How can one binder satisfy a patch that mixes acidic, basic and hydrophobic side chains with exposed backbone? That is the problem posed by this site on methylenetetrahydrofolate reductase from Eubacteriales, where helices and neighbouring loops place these groups close together.

Target sequence: MDAENLDQDIMYLKKKVEAGAQHLISQLFFDNSYFYNFLEKAREAGIDVPIQAGIMPVINKAQIERMVTLCGASLPPKFTKMMQRFEHSPEAIREAGIAYAVDQIVDLVSHGVDGIHLYTMNNPYVARRISESIKDIIKA

The starting binder, a 113-residue nanobody: EVQLVESGGGVVQPGGSLRLSCVASRIAISRLAIAWYRQTPGNQRDWLATILANGITNYADSVKGRFTVSRDNAKNTVYLQMNSLRPEDTALYYCRDLFRPYWGQGTLVTVSS

Here is the predicted structure of the unmutated complex.
Amino acid sequence: MDAENLDQDIMYLKKKVEAGAQHLISQLFFDNSYFYNFLEKAREAGIDVPIQAGIMPVINKAQIERMVTLCGASLPPKFTKMMQRFEHSPEAIREAGIAYAVDQIVDLVSHGVDGIHLYTMNNPYVARRISESIKDIIKA
Amino acid sequence: EVQLVESGGGVVQPGGSLRLSCVASRIAISRLAIAWYRQTPGNQRDWLATILANGITNYADSVKGRFTVSRDNAKNTVYLQMNSLRPEDTALYYCRDLFRPYWGQGTLVTVSS
């Protein structure tokens, strides 16, 4: 984990709480262990409002390029290898990105996460595909 | 709402051991990610250990090897076993759910000769 990015993420969210936010959405992450470590440190720093896990399915080349710009070297190898393998096919990258997000959600629920915020970017196909994949898991 | 109550604090000599309890009500402890923190006056809370709902544990370097977190689902309780205690472990100890907003009263541990 990059400790400097973690400290900056915590400082940013602390300022939002000081400005009156009553709940937060985490920064985007593609390695769930980053999110669990973030929570441990956020509570240490006095951030006590509810925090939802922010999940964004990355389903096309433009979104990949944006995530590389925003996240940089913190993208996990599992994610980058998937993108490289399927970048040549719009259909394959869309479905692989959905599968990656579903895997993240299943892992989060299995670890005791109470809230997930899904960024579908106004894409009803992605929203439906993910909702259908997780409906019985979140009910268990 | 989830409620967590810490107990088991007390006075112990250096090198001694103590087990703290974190009892949940209104939800099964097996569904929660529980972390232990401690705080001395004038300082922020320090994270010590976490047990996730699936049983995975993680520890701060300062307590690794001396403290063990565990869970007993039948008693709806998470424990913090503290061994080889030192005077610098003197603090108010808290447990909390990582996701829900709640800090309890804590339980005081004093390590002194």
């Amino acid at each position: 984990m990059d400790a400097e990015n973690l400290d900056q993420d915590i400082m940013y969210l602390k300022k939002k709480v000081e400005a009156g936010a009553q709940h937060l959405i985490s920064q985007l992450f593609f390695d769930n262990s980053y999110f669990y470590n973030f929570l441990e440190k956020a509570r240490e720093a006095g951030i006590d409002v509810p925090i939802q896990a922010g999940i964004m399915p990355v389903i096309n080349k433009a979104q990949i390029e944006r995530m590389v710009t925003l996240c940089g070297a913190s993208l996990p190898p599992k994610f980058t290898k998937m993108m490289q393998r399927f970048e040549h096919s719009p259909e394959a990258i869309r479905e692989a990105g959905i599968a990656y997000a579903v895997d993240q959600i299943v892992d989060l629920v299995s670890h005791g996460v109470d809230g997930i915020h899904l960024y579908t970017m106004n894409n009803p196909y992605v929203a439906r595909r993910i909702s259908e994949s997780i409906k019985d898991i979140i009910k268990a | 709402e989830v409620q967590l109550v810490e107990s088991g604090g007390g006075v112990v000599q250096p090198g001694g051991s103590l087990r703290l309890s974190c009892v949940a009500s209104r939800i099964a402890i097996s569904r929660l990610a529980i972390a232990w923190y401690r705080q001395t006056p004038g300082n922020q809370r320090d994270w010590l250990a976490t047990i996730l709902a699936n049983g995975i544990t993680n520890y701060a370097d300062s307590v690794k090897g001396r403290f063990t977190v565990s869970r007993d689902n039948a008693k709806n309780t998470v424990y913090l076993q503290m061994n080889s205690l030192r005077p610098e472990d003197t603090a108010l100890y808290y447990c909390r759910d990582l996701f829900r907003p709640y800090w309890g009263q804590g339980t005081l541990v004093t390590v002194s000769s």

All structures and binding outcomes here are computed predictions, not measurements. Residues are numbered sequentially along each chain, not by an antibody scheme. Each mutant is made from the baseline, the best design so far, and compared with it.

## Mutant 1

Q: In the binder's CDR3, F99 lies against target F35, L39, G112 and V113, and its backbone hydrogen-bonds to target R43. What follows from F to D at position 99?

A: The mutant ranks worse, and the starting design remains the baseline. No reliable binding geometry emerges, probably because aspartate brings a charge to a largely nonpolar patch.

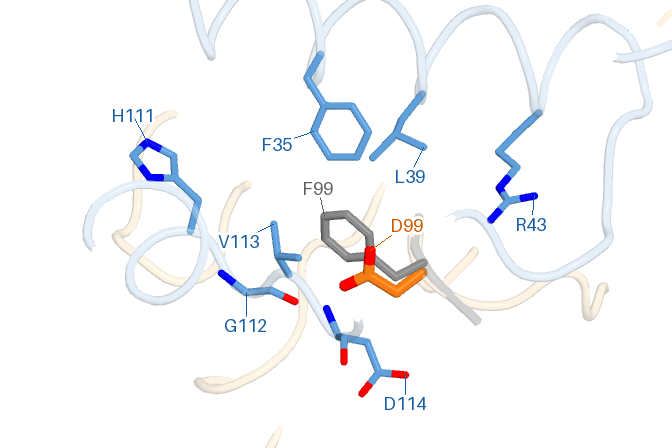
F to D at position 99, overlaid on the baseline pose, with the old side chain gray, the new one orange and target residues including F35, L39 and V113 blue. In every panel, a dashed line is a polar contact in that particular model; the description keeps to bonds found in a majority of the models.

## Mutant 2

Q: Binder N54, in CDR2, touches and hydrogen-bonds to target H111, while F99 covers the nonpolar patch. How do N to G at position 54 and F to M at position 99 fare together?

A: They come out far behind in the prediction and are dropped. The binder's placement is uncertain. Losing either the amide or the aromatic ring could be responsible.

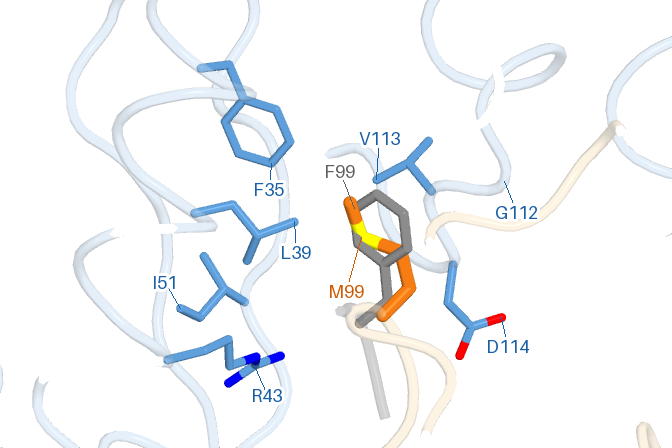
F to M at position 99, near target F35, L39 and V113.

## Mutant 3

Q: L52, in the binder's CDR2, rests against target H111. What does L to E at position 52 do?

A: The modelled interface deteriorates sharply, so leucine stays. The new contacts cannot be assigned, but partly burying a carboxylate in place of a hydrocarbon is likely to be costly.

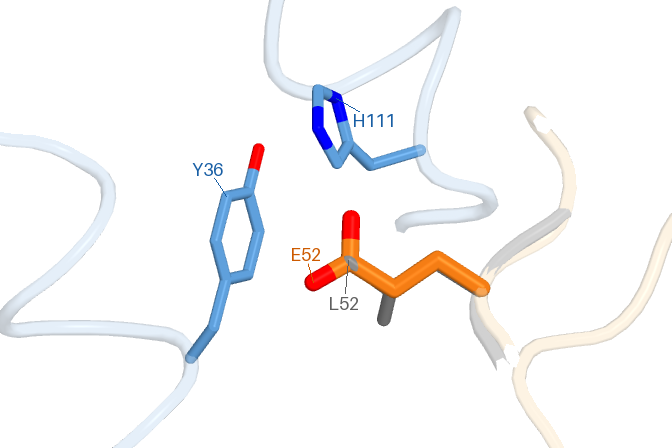
L to E at position 52, overlaid on the baseline pose beside target Y36 and H111.

## Mutant 4

Q: R96, in the binder's CDR3, forms a salt bridge with target D48 but also lies against the like-charged target R43. What is the effect of R to Q at position 96?

A: It is predicted to destabilize the complex greatly and is not kept. No dependable pose is found. The salt bridge presumably matters more than any repulsion that neutral glutamine relieves.

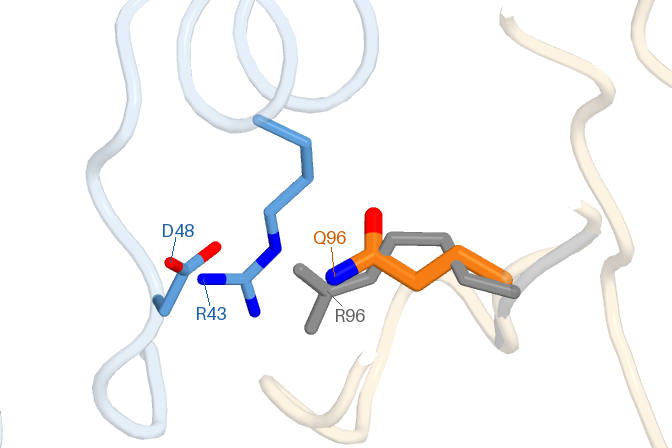
R to Q at position 96, overlaid on the baseline pose with target R43 and D48.

## Mutant 5

Q: I56, in the binder's CDR2, only grazes target H111. How does I to F at position 56 rank?

A: It ranks better and becomes the baseline. F56 makes no consistent target contact in this mutant, but binder N54 gains a backbone-to-backbone hydrogen bond with target S110, and binder N58 gains a hydrogen bond to target E40. The benefit may be indirect, through the way CDR2 sits.

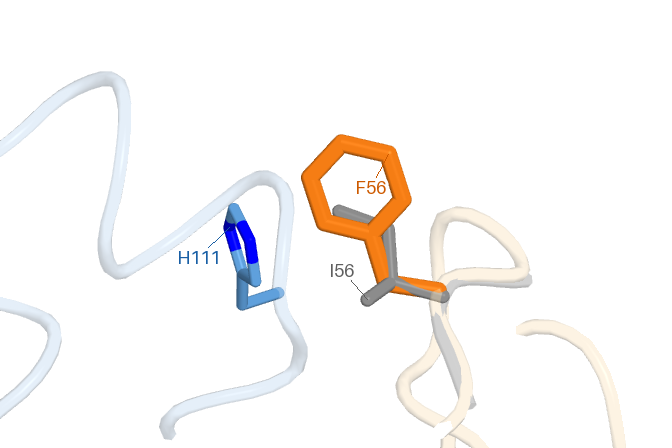
I to F at position 56, with target H111.

## Mutant 6

Q: Binder L52 now touches target Y36 and H111, and N54 hydrogen-bonds to target S110 and H111. What comes of L to Q at position 52 with N to T at position 54?

A: The pair ranks far worse, leaving the baseline unchanged. The model cannot place the binder reliably. Glutamine may be too polar for the neighbouring rings, or threonine may fail to reproduce asparagine's bonds.

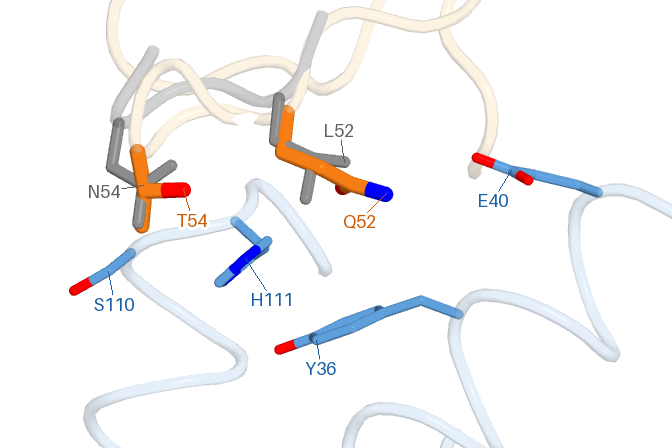
L to Q at position 52 and N to T at position 54, with target Y36, S110 and H111.

## Mutant 7

Q: L98, in the binder's CDR3, leans on target E40, and its backbone hydrogen-bonds to target R43. What happens with L to Q at position 98?

A: The mutant falls far behind in the prediction and is set aside. Its pose is unresolved. Since glutamine has the same backbone groups, the loss probably reflects leucine's shape and nonpolar surface.

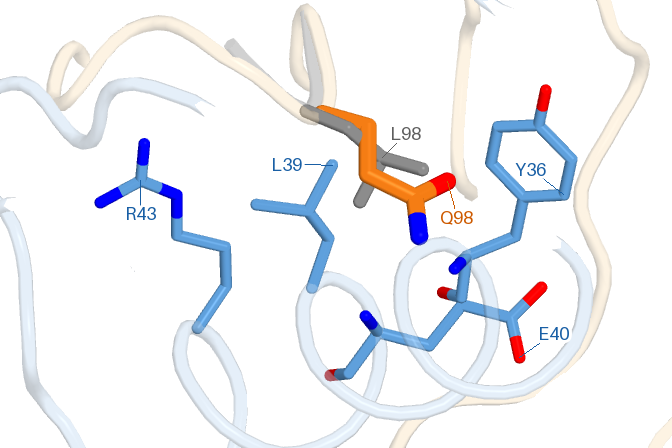
L to Q at position 98, overlaid on the baseline pose near target L39, E40 and R43.

## Mutant 8

Q: Binder N54 engages target S110 and H111, while L98 meets target E40 and R43. What about N to L at position 54 plus L to A at position 98?

A: The modelled interface deteriorates greatly, and neither mutation is kept. No trustworthy geometry remains. Leucine lacks asparagine's polar groups and alanine offers little packing surface, but their effects cannot be separated.

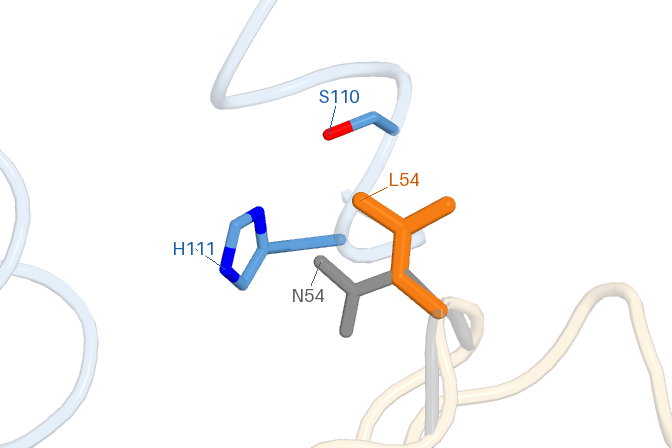
N to L at position 54, overlaid on the baseline pose beside target S110 and H111.

## Mutant 9

Q: Binder L52 contacts target Y36 and H111, and R96 pairs with target D48. How do L to A at position 52 and R to K at position 96 fare?

A: They rank far worse, and the baseline stands. The binding arrangement is uncertain. Keeping the positive charge is not enough here, perhaps because lysine has a different reach or because alanine gives up packing.

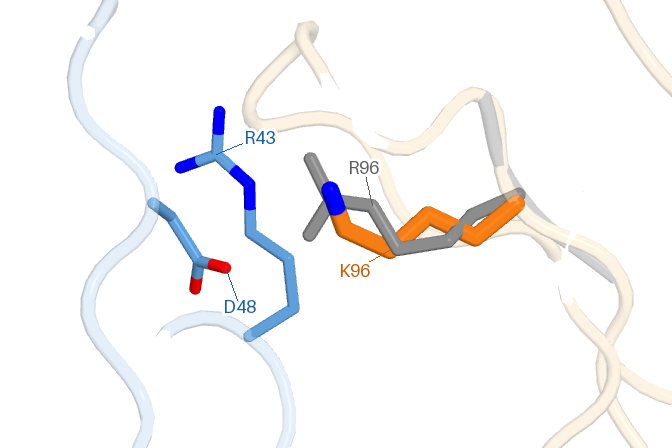
R to K at position 96, overlaid on the baseline pose with target R43 and D48.

## Mutant 10

Q: A33, in the binder's CDR1, just brushes target H111, and L52 sits against target Y36 and H111. What follows from A to S at position 33 with L to F at position 52?

A: This mutant comes out far ahead in the prediction and becomes the baseline, retaining F56. S33 hydrogen-bonds to the backbone of H111, and F52 lies against Y36 and H111. Binder N54 adds packing and a hydrogen bond with target S110, and binder N58 bonds to target N37, although binder A53 loses its packing against H111. Both the hydroxyl and the aromatic ring plausibly help, but neither is tested alone.

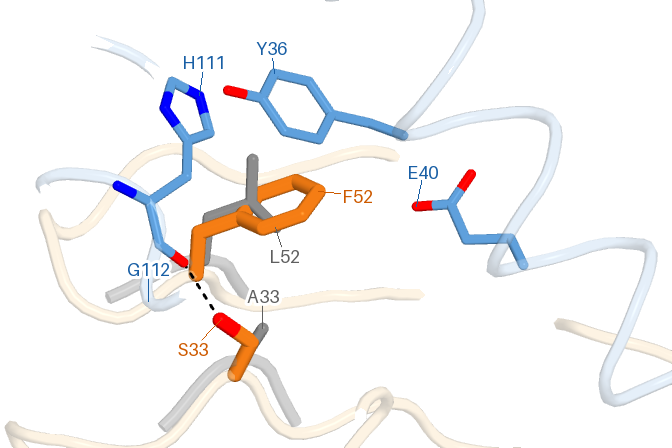
A to S at position 33 and L to F at position 52, near target Y36 and H111.

## Mutant 11

Q: R31, in the binder's CDR1, scarcely reaches target G112, while F99 covers target L39, G112 and V113. What do R to L at position 31 and F to Y at position 99 do?

A: They are predicted to destabilize the complex strongly and are discarded. L31 stays peripheral, and Y99 keeps the ring's contacts and adds target F35. However, the binder shifts, losing hydrogen bonds from its A53 to target H111 and its N54 to target S110, plus the packing that F56 now makes on H111 in the baseline. Accommodating the hydroxyl may displace CDR2, though losing R31 could also matter.

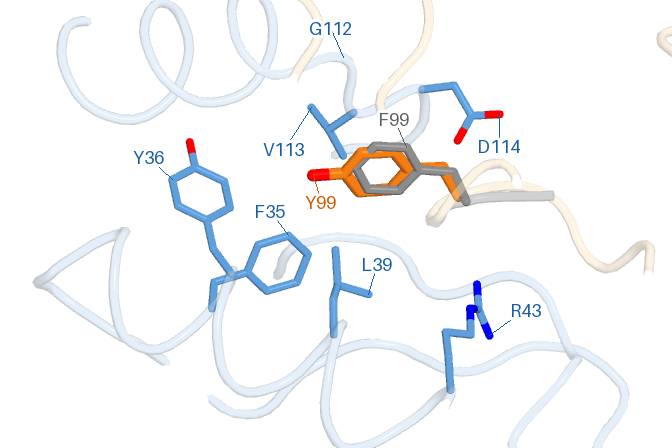
F to Y at position 99, among target F35, L39, G112 and V113.

## Mutant 12

Q: Binder N54 both touches and hydrogen-bonds to target S110 and H111. How does N to F at position 54 rank on its own?

A: It ranks far worse, so asparagine stays. F54 still touches both residues but makes none of the hydrogen bonds. Binder A53 trades its backbone bond with H111 for packing, and binder N58 loses its bond to target N37. Bulk apparently cannot replace this polar network.

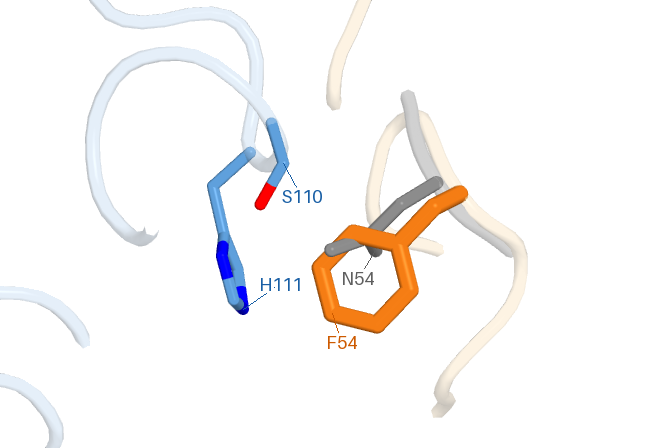
N to F at position 54, with target S110 and H111.

## Mutant 13

Q: Binder F52 meets target Y36 and H111, and F99 meets target L39, G112 and V113. What is the effect of F to H at both positions 52 and 99?

A: The modelled interface deteriorates severely, and both phenylalanines are retained. No convincing pose is obtained. Histidine is aromatic but smaller and more polar, which probably suits at least one position poorly.

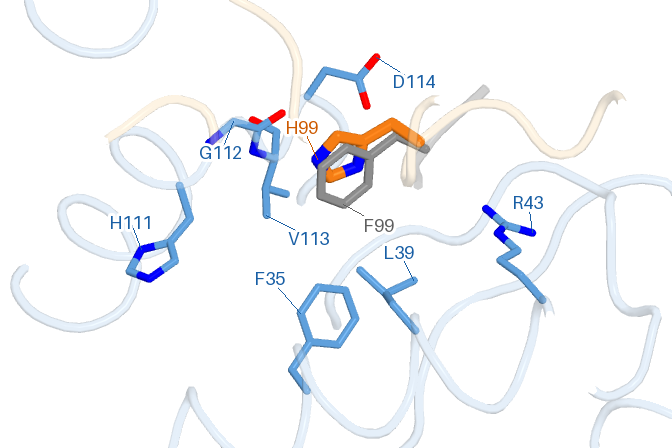
F to H at position 99, overlaid on the baseline pose near target L39, G112 and V113.

## Mutant 14

Q: Binder R96 still lies against target R43 and bridges to target D48. What happens with R to Y at position 96?

A: The mutant comes out far behind in the prediction and is dropped. Its contacts are uncertain. Tyrosine offers bulk and a hydroxyl but, like glutamine, no charge, again suggesting that the salt bridge matters.

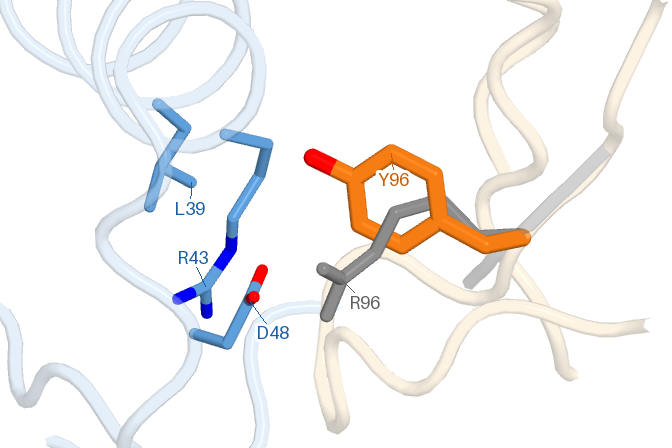
R to Y at position 96, overlaid on the baseline pose with target L39, R43 and D48.

## Mutant 15

Q: Binder F52 rests on target Y36 and H111, and F99 on target L39, G112 and V113. How does F to N at position 52 combine with F to Y at position 99?

A: The combination ranks far worse, and the baseline holds. The binder has no well-defined placement. Asparagine likely sacrifices ring packing, and tyrosine may add to the cost, though its share is unknown.

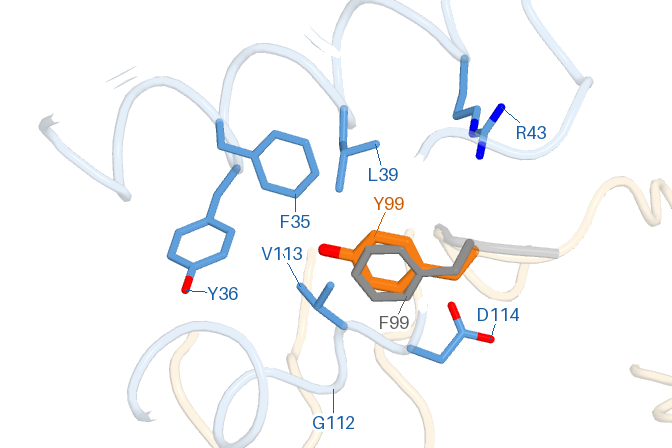
F to Y at position 99, overlaid on the baseline pose near target F35, L39 and V113.

## Mutant 16

Q: T50, in the binder's CDR2, hydrogen-bonds to target E40. What does T to I at position 50 do?

A: It is predicted to destabilize the complex greatly, so threonine stays. No reliable structure of the complex emerges. Isoleucine removes the hydroxyl and probably leaves the E40 carboxylate facing hydrocarbon.

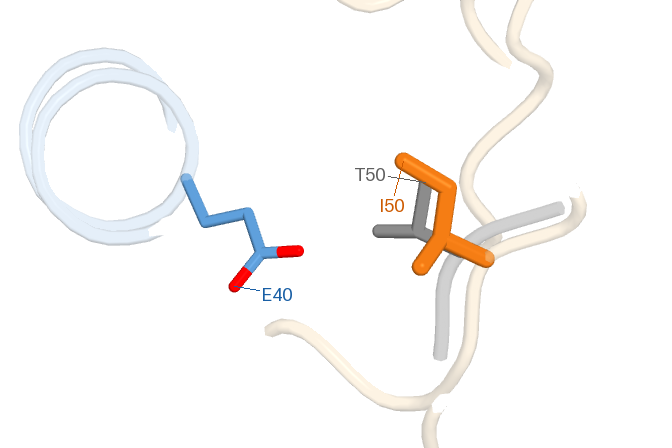
T to I at position 50, with target E40.

## What the predictions favor

The best design is mutant 10, which ranks far better than the start and has a confidently predicted interface. It carries A to S at position 33, L to F at position 52 and I to F at position 56.

Its sequence: EVQLVESGGGVVQPGGSLRLSCVASRIAISRLSIAWYRQTPGNQRDWLATIFANGFTNYADSVKGRFTVSRDNAKNTVYLQMNSLRPEDTALYYCRDLFRPYWGQGTLVTVSS

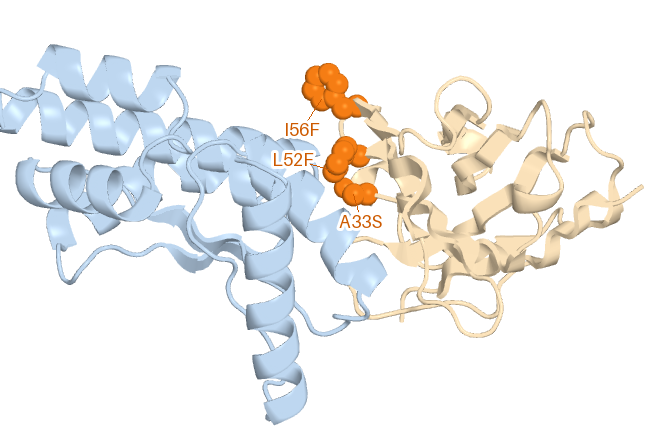
The final complex, with the target pale blue, the binder pale orange and the side chains that differ from the start as orange spheres.

Around target S110 and H111, the predictions favor small hydrogen-bonding side chains beside aromatic ones: binder S33 and N54 with F52 and F56. S33 and F52 are supported only as a pair. Along the target helix, they favor polar partners for E40, supplied by binder T50 and N58, with framework Y37 and W47 also contacting that stretch.

In CDR3, the preferred residues are arginine at 96 to pair with target D48, which binder W103 also contacts, leucine at 98 against target E40, and phenylalanine at 99 over target L39, G112 and V113. The predictions argue against charged or polar replacements at 52, 98 and 99, against neutralizing 96, and against trading the hydrogen-bonding groups at 50 and 54 for hydrophobic bulk.